# Shaping a nanobody against LrpC

The target is the HTH-type transcriptional regulator LrpC from Alphaproteobacteria, possibly one domain of it: MSELARLVGMSAPSVSERVRRLEGAGVIRGFTVDVDTRAIGYQIRAMVRIRPLPGKLHLVGRLIQERPEFVECDKITGDDPFLARLVVHTIEQMDDVLEALSEHAVTSTAVIKGTSVKRRLPPL

The starting binder is a nanobody of 121 residues: QVQLVESGGGLVQPGGSLRLSCAASGITGDIRGMGWYRQAPGKQRELVARSLVGGKLRYADSVKGRFTISRDNDKSTVYLQMNSLKPEDTAVYYCNIAWLYSEELRYDNSWGQGTQVTVSS

Computed backbone of the complex, before any changes:
């Protein structure tokens, strides 16, 4: 808070009150840390497109939720209802995760080579 | 383009045998898993047999001792030897292969179109 107060030209108590107000209004939803997952041993990041077989939509959704290797998953329009981000240590770990899904879905997985734009807010 | 061609299905009497083949073409990377699933009318597709990297084999309990999965490493082909066939084995049998494209670092799976196996007198 003190560094933020200096950058915006306000006292630390005033900044703290404004942050609390934004949280109370639901504008600020939380605080987190930005961790380099490669530094903690996760050498592989991938995007997974997932199309459940007929009658398997709920099961596949649950399998994705149960696997901590999936760090994000969105439902999207088009032929592949799930788009997920997978973070694993090794190819062998990727085998295990994808084999569990492959029995119930068609999957296509692309390894992330790099990040051109880090997550950020849209123009306000 | 990866293509999976299944063959070896047909009509057989109870107690008979069939051998299914699934030939994959267009794979330019490492095969990570190969196997067979089946779907009877009105039922969900279920595992029959699967061969994974590291030599791990998986069989459905209902086929253990009667069915044997094998693979020809040189030809990207998986086989299912089905012995002592029963009417309950009647289904469309589908091949599924998972692979990792080495150049693109893509990990995909694909399904064949299926081959009908009918066991009846």
């Amino acid at each position: 808070m003190s560094e933020l107060a200096r950058l915006v030209g306000m006292s630390a108590p005033s900044v703290s009150e404004r942050v609390r107000r934004l949280e109370g209004a639901g504008v600020i939803r939380g605080f987190t840390v930005d961790v380099d997952t490669r530094a903690i041993g996760y050498q592989i990041r991938a995007m997974v497109r997932i199309r459940p077989l007929p009658g398997k939509l709920h099961l596949v959704g649950r399998l994705i939720q149960e696997r901590p290797e999936f760090v994000e998953c969105d439902k999207i329009t088009g032929d592949d209802p799930f788009l997920a981000r997978l973070v694993v240590h090794t190819i062998e770990q990727m085998d295990d995760v994808l084999e569990a899904l492959s029995e119930h879905a068609v999957t296509s997985t692309a390894v992330i080579k790099g990040t051109s734009v880090k997550r950020r807010l849209p123009p306000l | 383009q990866v293509q999976l061609v299944e063959s070896g299905g047909g009509l057989v009497q109870p107690g008979g045998s069939l051998r299914l083949s699934c030939a994959a073409s267009g794979i330019t990377g490492d095969i990570r898993g190969m196997g067979w699933y089946r779907q009877a009318p009105g039922k969900q597709r279920e595992l029959v047999a699967r061969s994974l990297v590291g030599g791990k084999l998986r069989y459905a309990d209902s086929v253990k001792g009667r069915f044997t999965i094998s693979r020809d490493n040189d030809k990207s082909t998986v086989y299912l030897q089905m012995n002592s066939l029963k009417p309950e084995d009647t289904a469309v049998y589908y091949c599924n292969i998972a692979w990792l494209y080495s150049e693109e670092l893509r990990y995909d799976n694909s399904w064949g179109q299926g081959t009908q196996v009918t066991v009846s007198s």

The site on LrpC includes a helix bearing hydrophobic I91, M94 and L98, acidic D95 and E99, and S102. Acidic E103 follows in a loop, then a strand runs from A105 to V111, pairing with the nanobody's third binding loop, CDR3.

Every structure and binding change here is a computer prediction, not a measurement. Numbering is sequential along each chain, with no antibody scheme. Each round modifies the incumbent, the best design so far, and is judged against it.

## Round 1

The binder's R50, in CDR2, forms a salt bridge with target E99, while N96, in CDR3, grazes target S102. Does changing R to M at position 50 and N to Q at position 96 cost us anything?

Yes, predicted binding falls sharply, and no reliable complex emerges. The incumbent stays. Removing a positive charge opposite E99 is a plausible cause, though either replacement could be responsible.

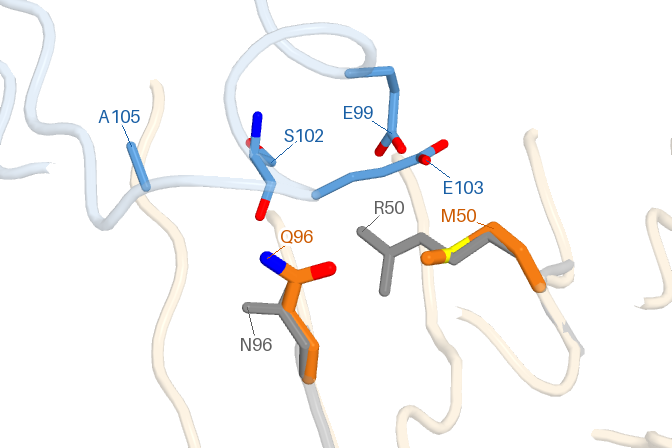
Replacements at 50 and 96, overlaid on the earlier pose, with old side chains gray, new ones orange, and target E99, S102, E103 and A105 blue. Throughout, dashed lines are the polar contacts of just the one model drawn; only those that persist from model to model count as bonds in the text.

## Round 2

In CDR2, V53 brushes target D95. In CDR3, N109 rests against target V106 and hydrogen-bonds to T107. Do V to S at position 53 and N to L at position 109 undermine what the incumbent does well?

Yes, severely in the prediction, so both are dropped. With no trustworthy structure, the contacts cannot say which is responsible.

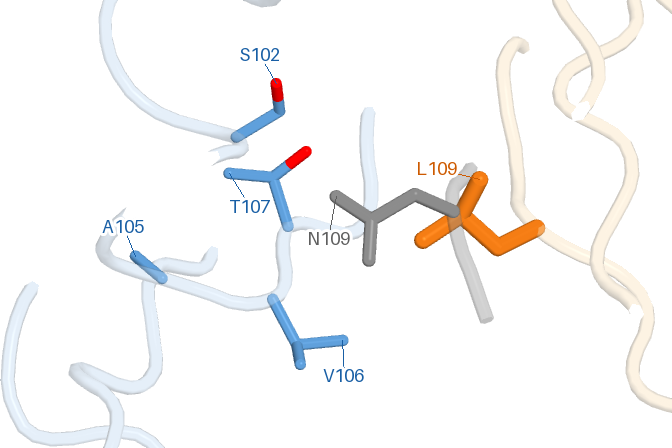
N to L at position 109, beside target S102, A105, V106 and T107.

## Round 3

CDR2's R58 makes a salt bridge with target E103, and CDR3's A98 just reaches target E99. Do R to S at position 58 and A to G at position 98 represent an improvement?

No, they bring a large predicted regression, and the incumbent stands. Serine cannot pair charges, and glycine may loosen the loop.

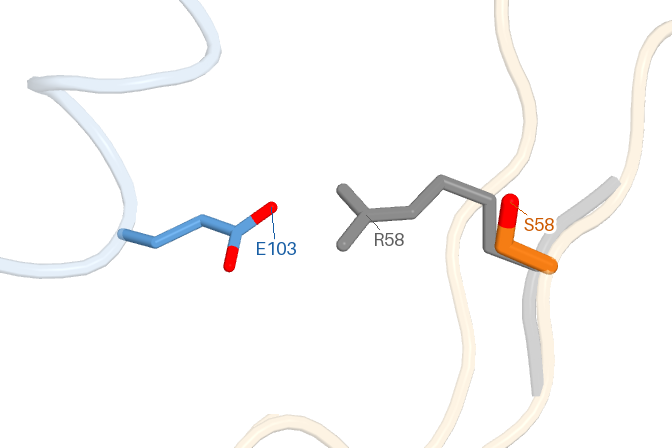
R to S at position 58, overlaid on the earlier pose near target E103.

## Round 4

CDR3's D108 hydrogen-bonds to target S108 and the backbone of T109, while its neighbor N109 meets target V106 and T107. What's the verdict on D to N at position 108 with N to S at position 109?

Unfavorable: computed binding is much weaker, and neither is kept. Both alter side chains along the paired strand, which may disturb its hydrogen bonding.

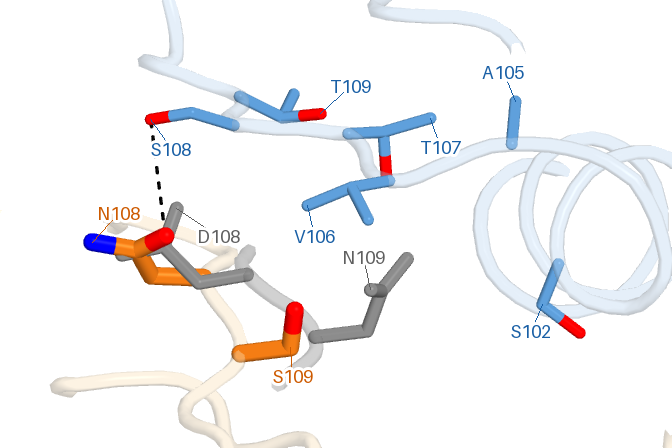
Replacements at 108 and 109, with target S102 and A105 through T109.

## Round 5

The binder's R58 pairs with target E103, and its D108 bonds to target S108 and T109. What's the outcome of R to Y at position 58 with D to T at position 108?

A steep reduction in predicted binding leaves the incumbent in place. Both positions have now featured in two failures, which suggests their polar contacts matter, although neither has changed alone.

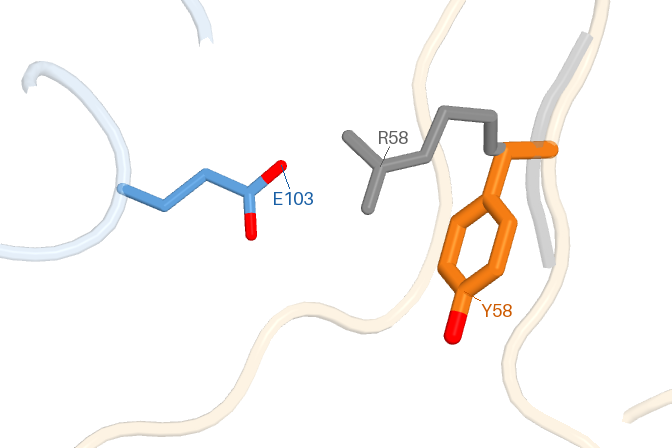
R to Y at position 58, overlaid on the earlier pose beside target E103.

## Round 6

CDR1's G33 hardly reaches target E99. CDR3's L105 lies against target V111 and shares a backbone hydrogen bond with it. In what direction, if any, do G to I at position 33 and L to M at position 105 move binding?

Upward, by prediction, and this becomes the incumbent. I33 presses against E99, while M105 preserves the V111 contacts. The binder's R50 now packs against E99 and bridges to target E103, and the binder's K56 bridges to E99, though N109 loses a hydrogen bond to target T107. Isoleucine may fill space that glycine leaves empty, but the credit belongs to the pair.

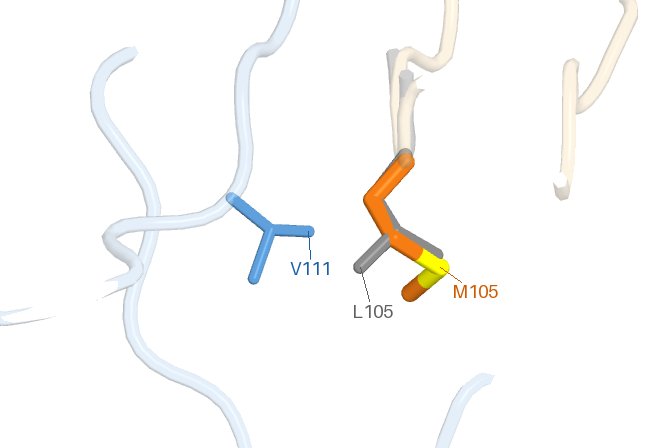
L to M at position 105, against target V111.

## Round 7

CDR2's L52 leans on target D95 and E99. The binder's N109 touches target V106 and bonds to the backbone of A105 and T107. Do L to V at position 52 and N to L at position 109 cost us anything?

No, predicted binding gains, and both carry forward. V52 still meets E99. L109 keeps the backbone pairing with T107 and settles against target S102, while framework W111 picks up V106. Nonpolar packing may compensate for the lost side-chain bonds. The same leucine appears in round 2, so that failure probably reflects serine at 53 or the different background.

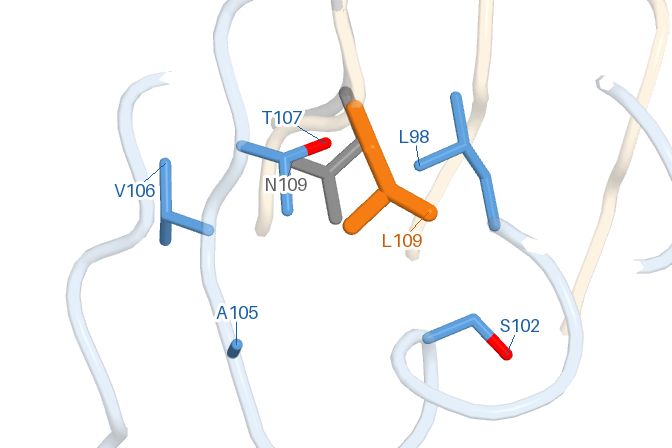
N to L at position 109, among target L98, S102, A105, V106 and T107.

## Round 8

The binder's own E103, in CDR3, has no lasting contact with the target. Does E to R at position 103 undermine the incumbent?

No, it builds on it in predicted binding and takes its place. R103 makes no stable contact either, although the binder's I33 now reaches target L98. Direct contacts do not explain the gain; perhaps a positive charge better suits this acidic site from a distance.

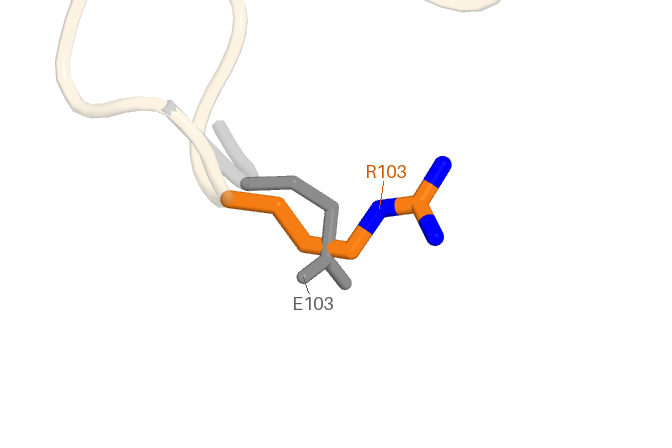
E to R at binder position 103, with no target residue close enough to draw.

## Round 9

CDR3's Y107 lies across target M94, D95, L98 and T109, hydrogen-bonding to D95 and pairing backbones with T109. Is Y to M at position 107 an improvement?

No, it is a predicted regression, and tyrosine stays. Methionine retains M94, L98 and the backbone pairing but gives up D95 and the packing against T109. The binder's D108 also loses its bond to T109, and W111 leaves target V106. The broad ring and its hydroxyl probably link helix and strand better than a slender side chain can.

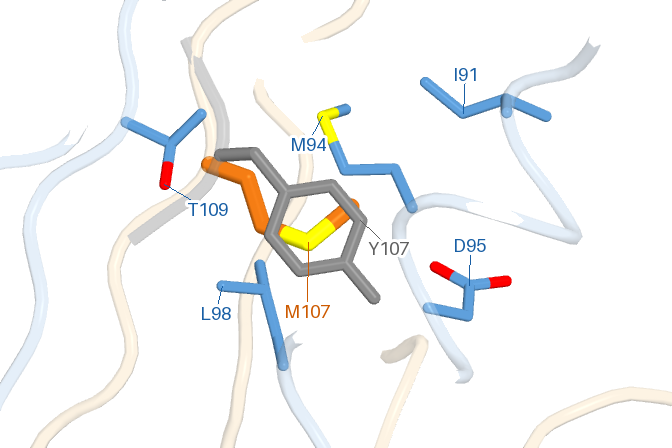
Y to M at position 107, among target I91, M94, D95, L98 and T109.

## Round 10

CDR1's R32 rests on target D95 and forms a salt bridge with it, while CDR2's V53 skims the same residue. What's the verdict on R to N at position 32 with V to N at position 53?

Strongly unfavorable: expected binding is far weaker, with no dependable placement, so both are discarded. Losing the charge opposite D95 may be the cause, but position 53 could contribute.

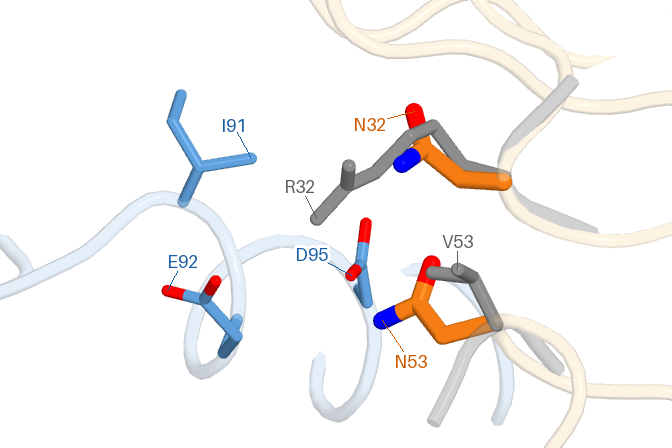
Replacements at 32 and 53, overlaid on the earlier pose near target I91, E92 and D95.

## Round 11

The binder's N96 now bonds to the backbone of target S102, and its L109 sits against S102 while pairing with target T107. What comes of N to Q at position 96 with L to S at position 109?

Modelled binding drops heavily, and the incumbent holds. Glutamine may be too long for that bond, and serine too small to pack well. Both appear in earlier failures, never alone.

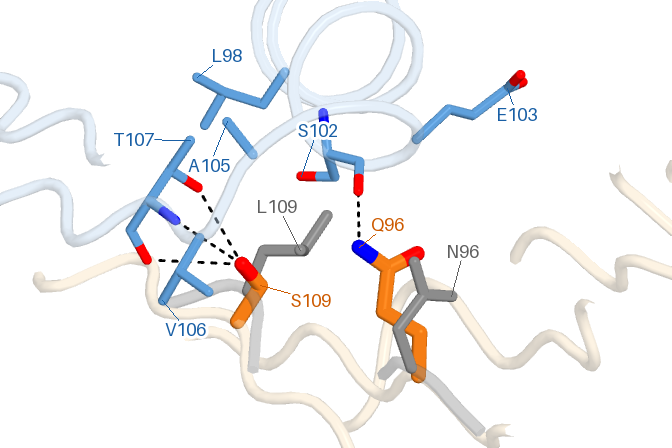
Replacements at 96 and 109, around target S102, T107 and their neighbors.

## Round 12

CDR2's L57 has no consistent target contact, while CDR3's L100 touches target I91. Which way, if any, do L to I at position 57 and L to Y at position 100 move binding?

Upward in the prediction, giving a new incumbent. I57 remains without a steady partner, Y100 keeps I91, and the binder's R32 and Y107 now touch I91 too. The ring may help gather a cluster around this hydrophobic residue, though an indirect effect of I57 is possible.

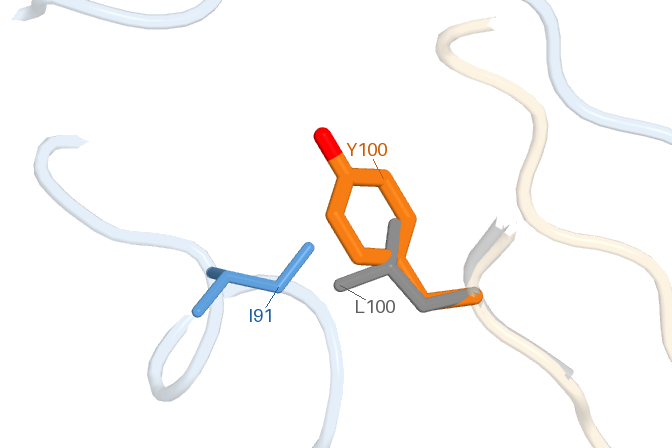
L to Y at position 100, beside target I91.

## Round 13

The binder's Y100 rests against target I91. Does Y to P at position 100 cost us anything?

Yes, a great deal of predicted binding, so tyrosine remains. No convincing complex is available to inspect. Leucine and tyrosine both serve here, so proline probably lacks their reach or distorts the CDR3 backbone.

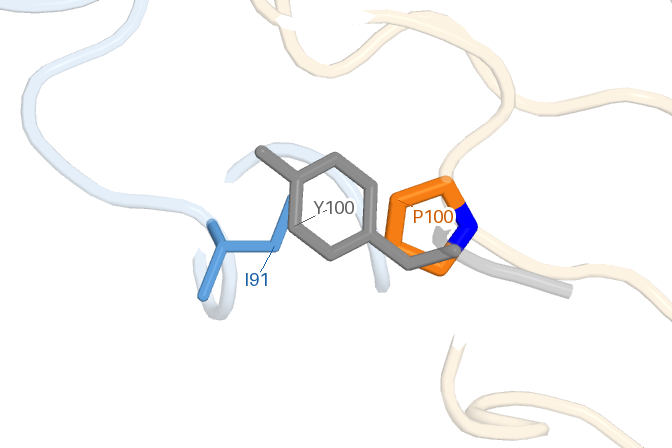
Y to P at position 100, overlaid on the earlier pose by target I91.

## Round 14

The binder's V52 now touches target D95 and E99, and its L109 meets target S102 and T107. Do V to P at position 52 and L to R at position 109 undermine the incumbent?

Yes, computed binding suffers badly, and neither survives. Proline may strain CDR2, or arginine may fit poorly where leucine packs.

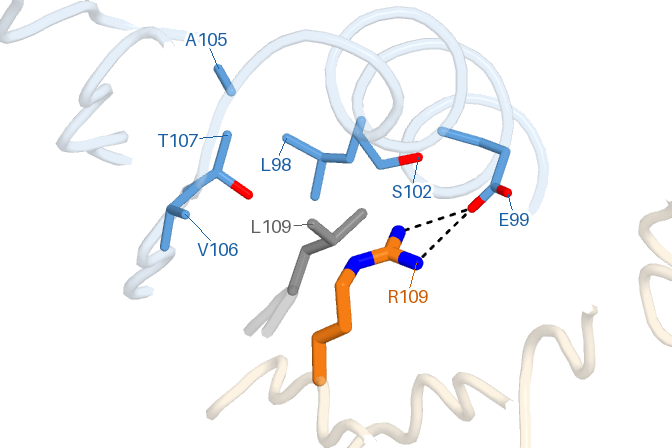
L to R at position 109, near target L98, E99, S102 and A105 through T107.

## Round 15

The binder's I33 covers target L98 and E99, while its Y107 spans target I91, M94, D95, L98 and T109. Do I to S at position 33 and Y to N at position 107 improve binding?

No, the predicted regression is large, and we keep the incumbent. Smaller polar side chains probably leave the patch around L98 poorly covered, though their effects cannot be separated.

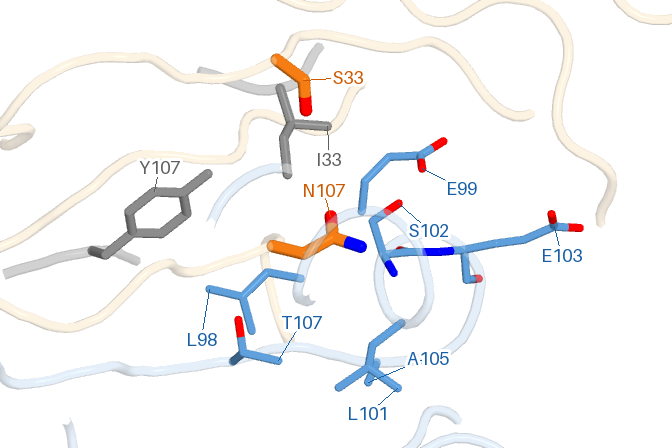
Replacements at 33 and 107, overlaid on the earlier pose with target L98, E99 and nearby residues.

## Round 16

In CDR3, N96 hydrogen-bonds to the backbone of target S102, and R106 to target S108. What's the outcome of N to D at position 96 with R to S at position 106?

Predicted binding is greatly reduced, and the incumbent stays. Either bond may be lost, and both replacements make the binder more negative against an acidic site.

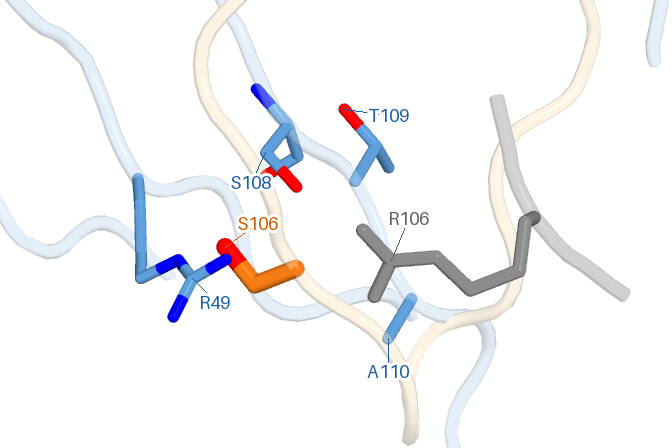
R to S at position 106, overlaid on the earlier pose near target R49, S108, T109 and A110.

## What LrpC asks of a binder

The best design overall comes from round 12: QVQLVESGGGLVQPGGSLRLSCAASGITGDIRIMGWYRQAPGKQRELVARSVVGGKIRYADSVKGRFTISRDNDKSTVYLQMNSLKPEDTAVYYCNIAWYYSREMRYDLSWGQGTQVTVSS

It carries the new residues I33, V52, I57, Y100, R103, M105 and L109. Its interface is confidently modelled, and its predicted binding is far better than the starting design's.

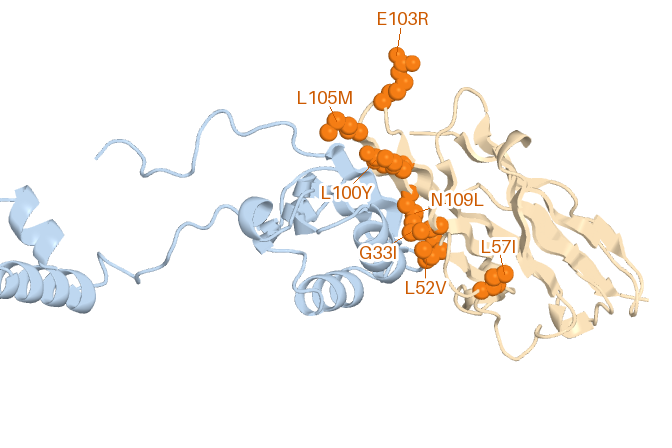
The final complex, with LrpC pale blue, the nanobody pale orange and the changed side chains as orange spheres.

The predictions favor a CDR3 whose backbone at 105, 107 and 109 pairs with target V111, T109 and T107. Tyrosine at 107 ties that strand to the helix, and a bulky side chain at 100 covers target I91. On the evidence of paired replacements, nonpolar side chains also suit binder positions 33, 52 and 109, while N96, R106 and D108 supply hydrogen bonds worth preserving.

They also favor positive charge: R32 facing target D95, R50 facing target E99 and E103, and arginine over glutamate at binder position 103, even without direct contact. They argue directly against proline at 100 and methionine at 107. More tentatively, since those replacements come in pairs, they argue against removing interface arginines, adding negative charge, or trading packing residues for small polar ones.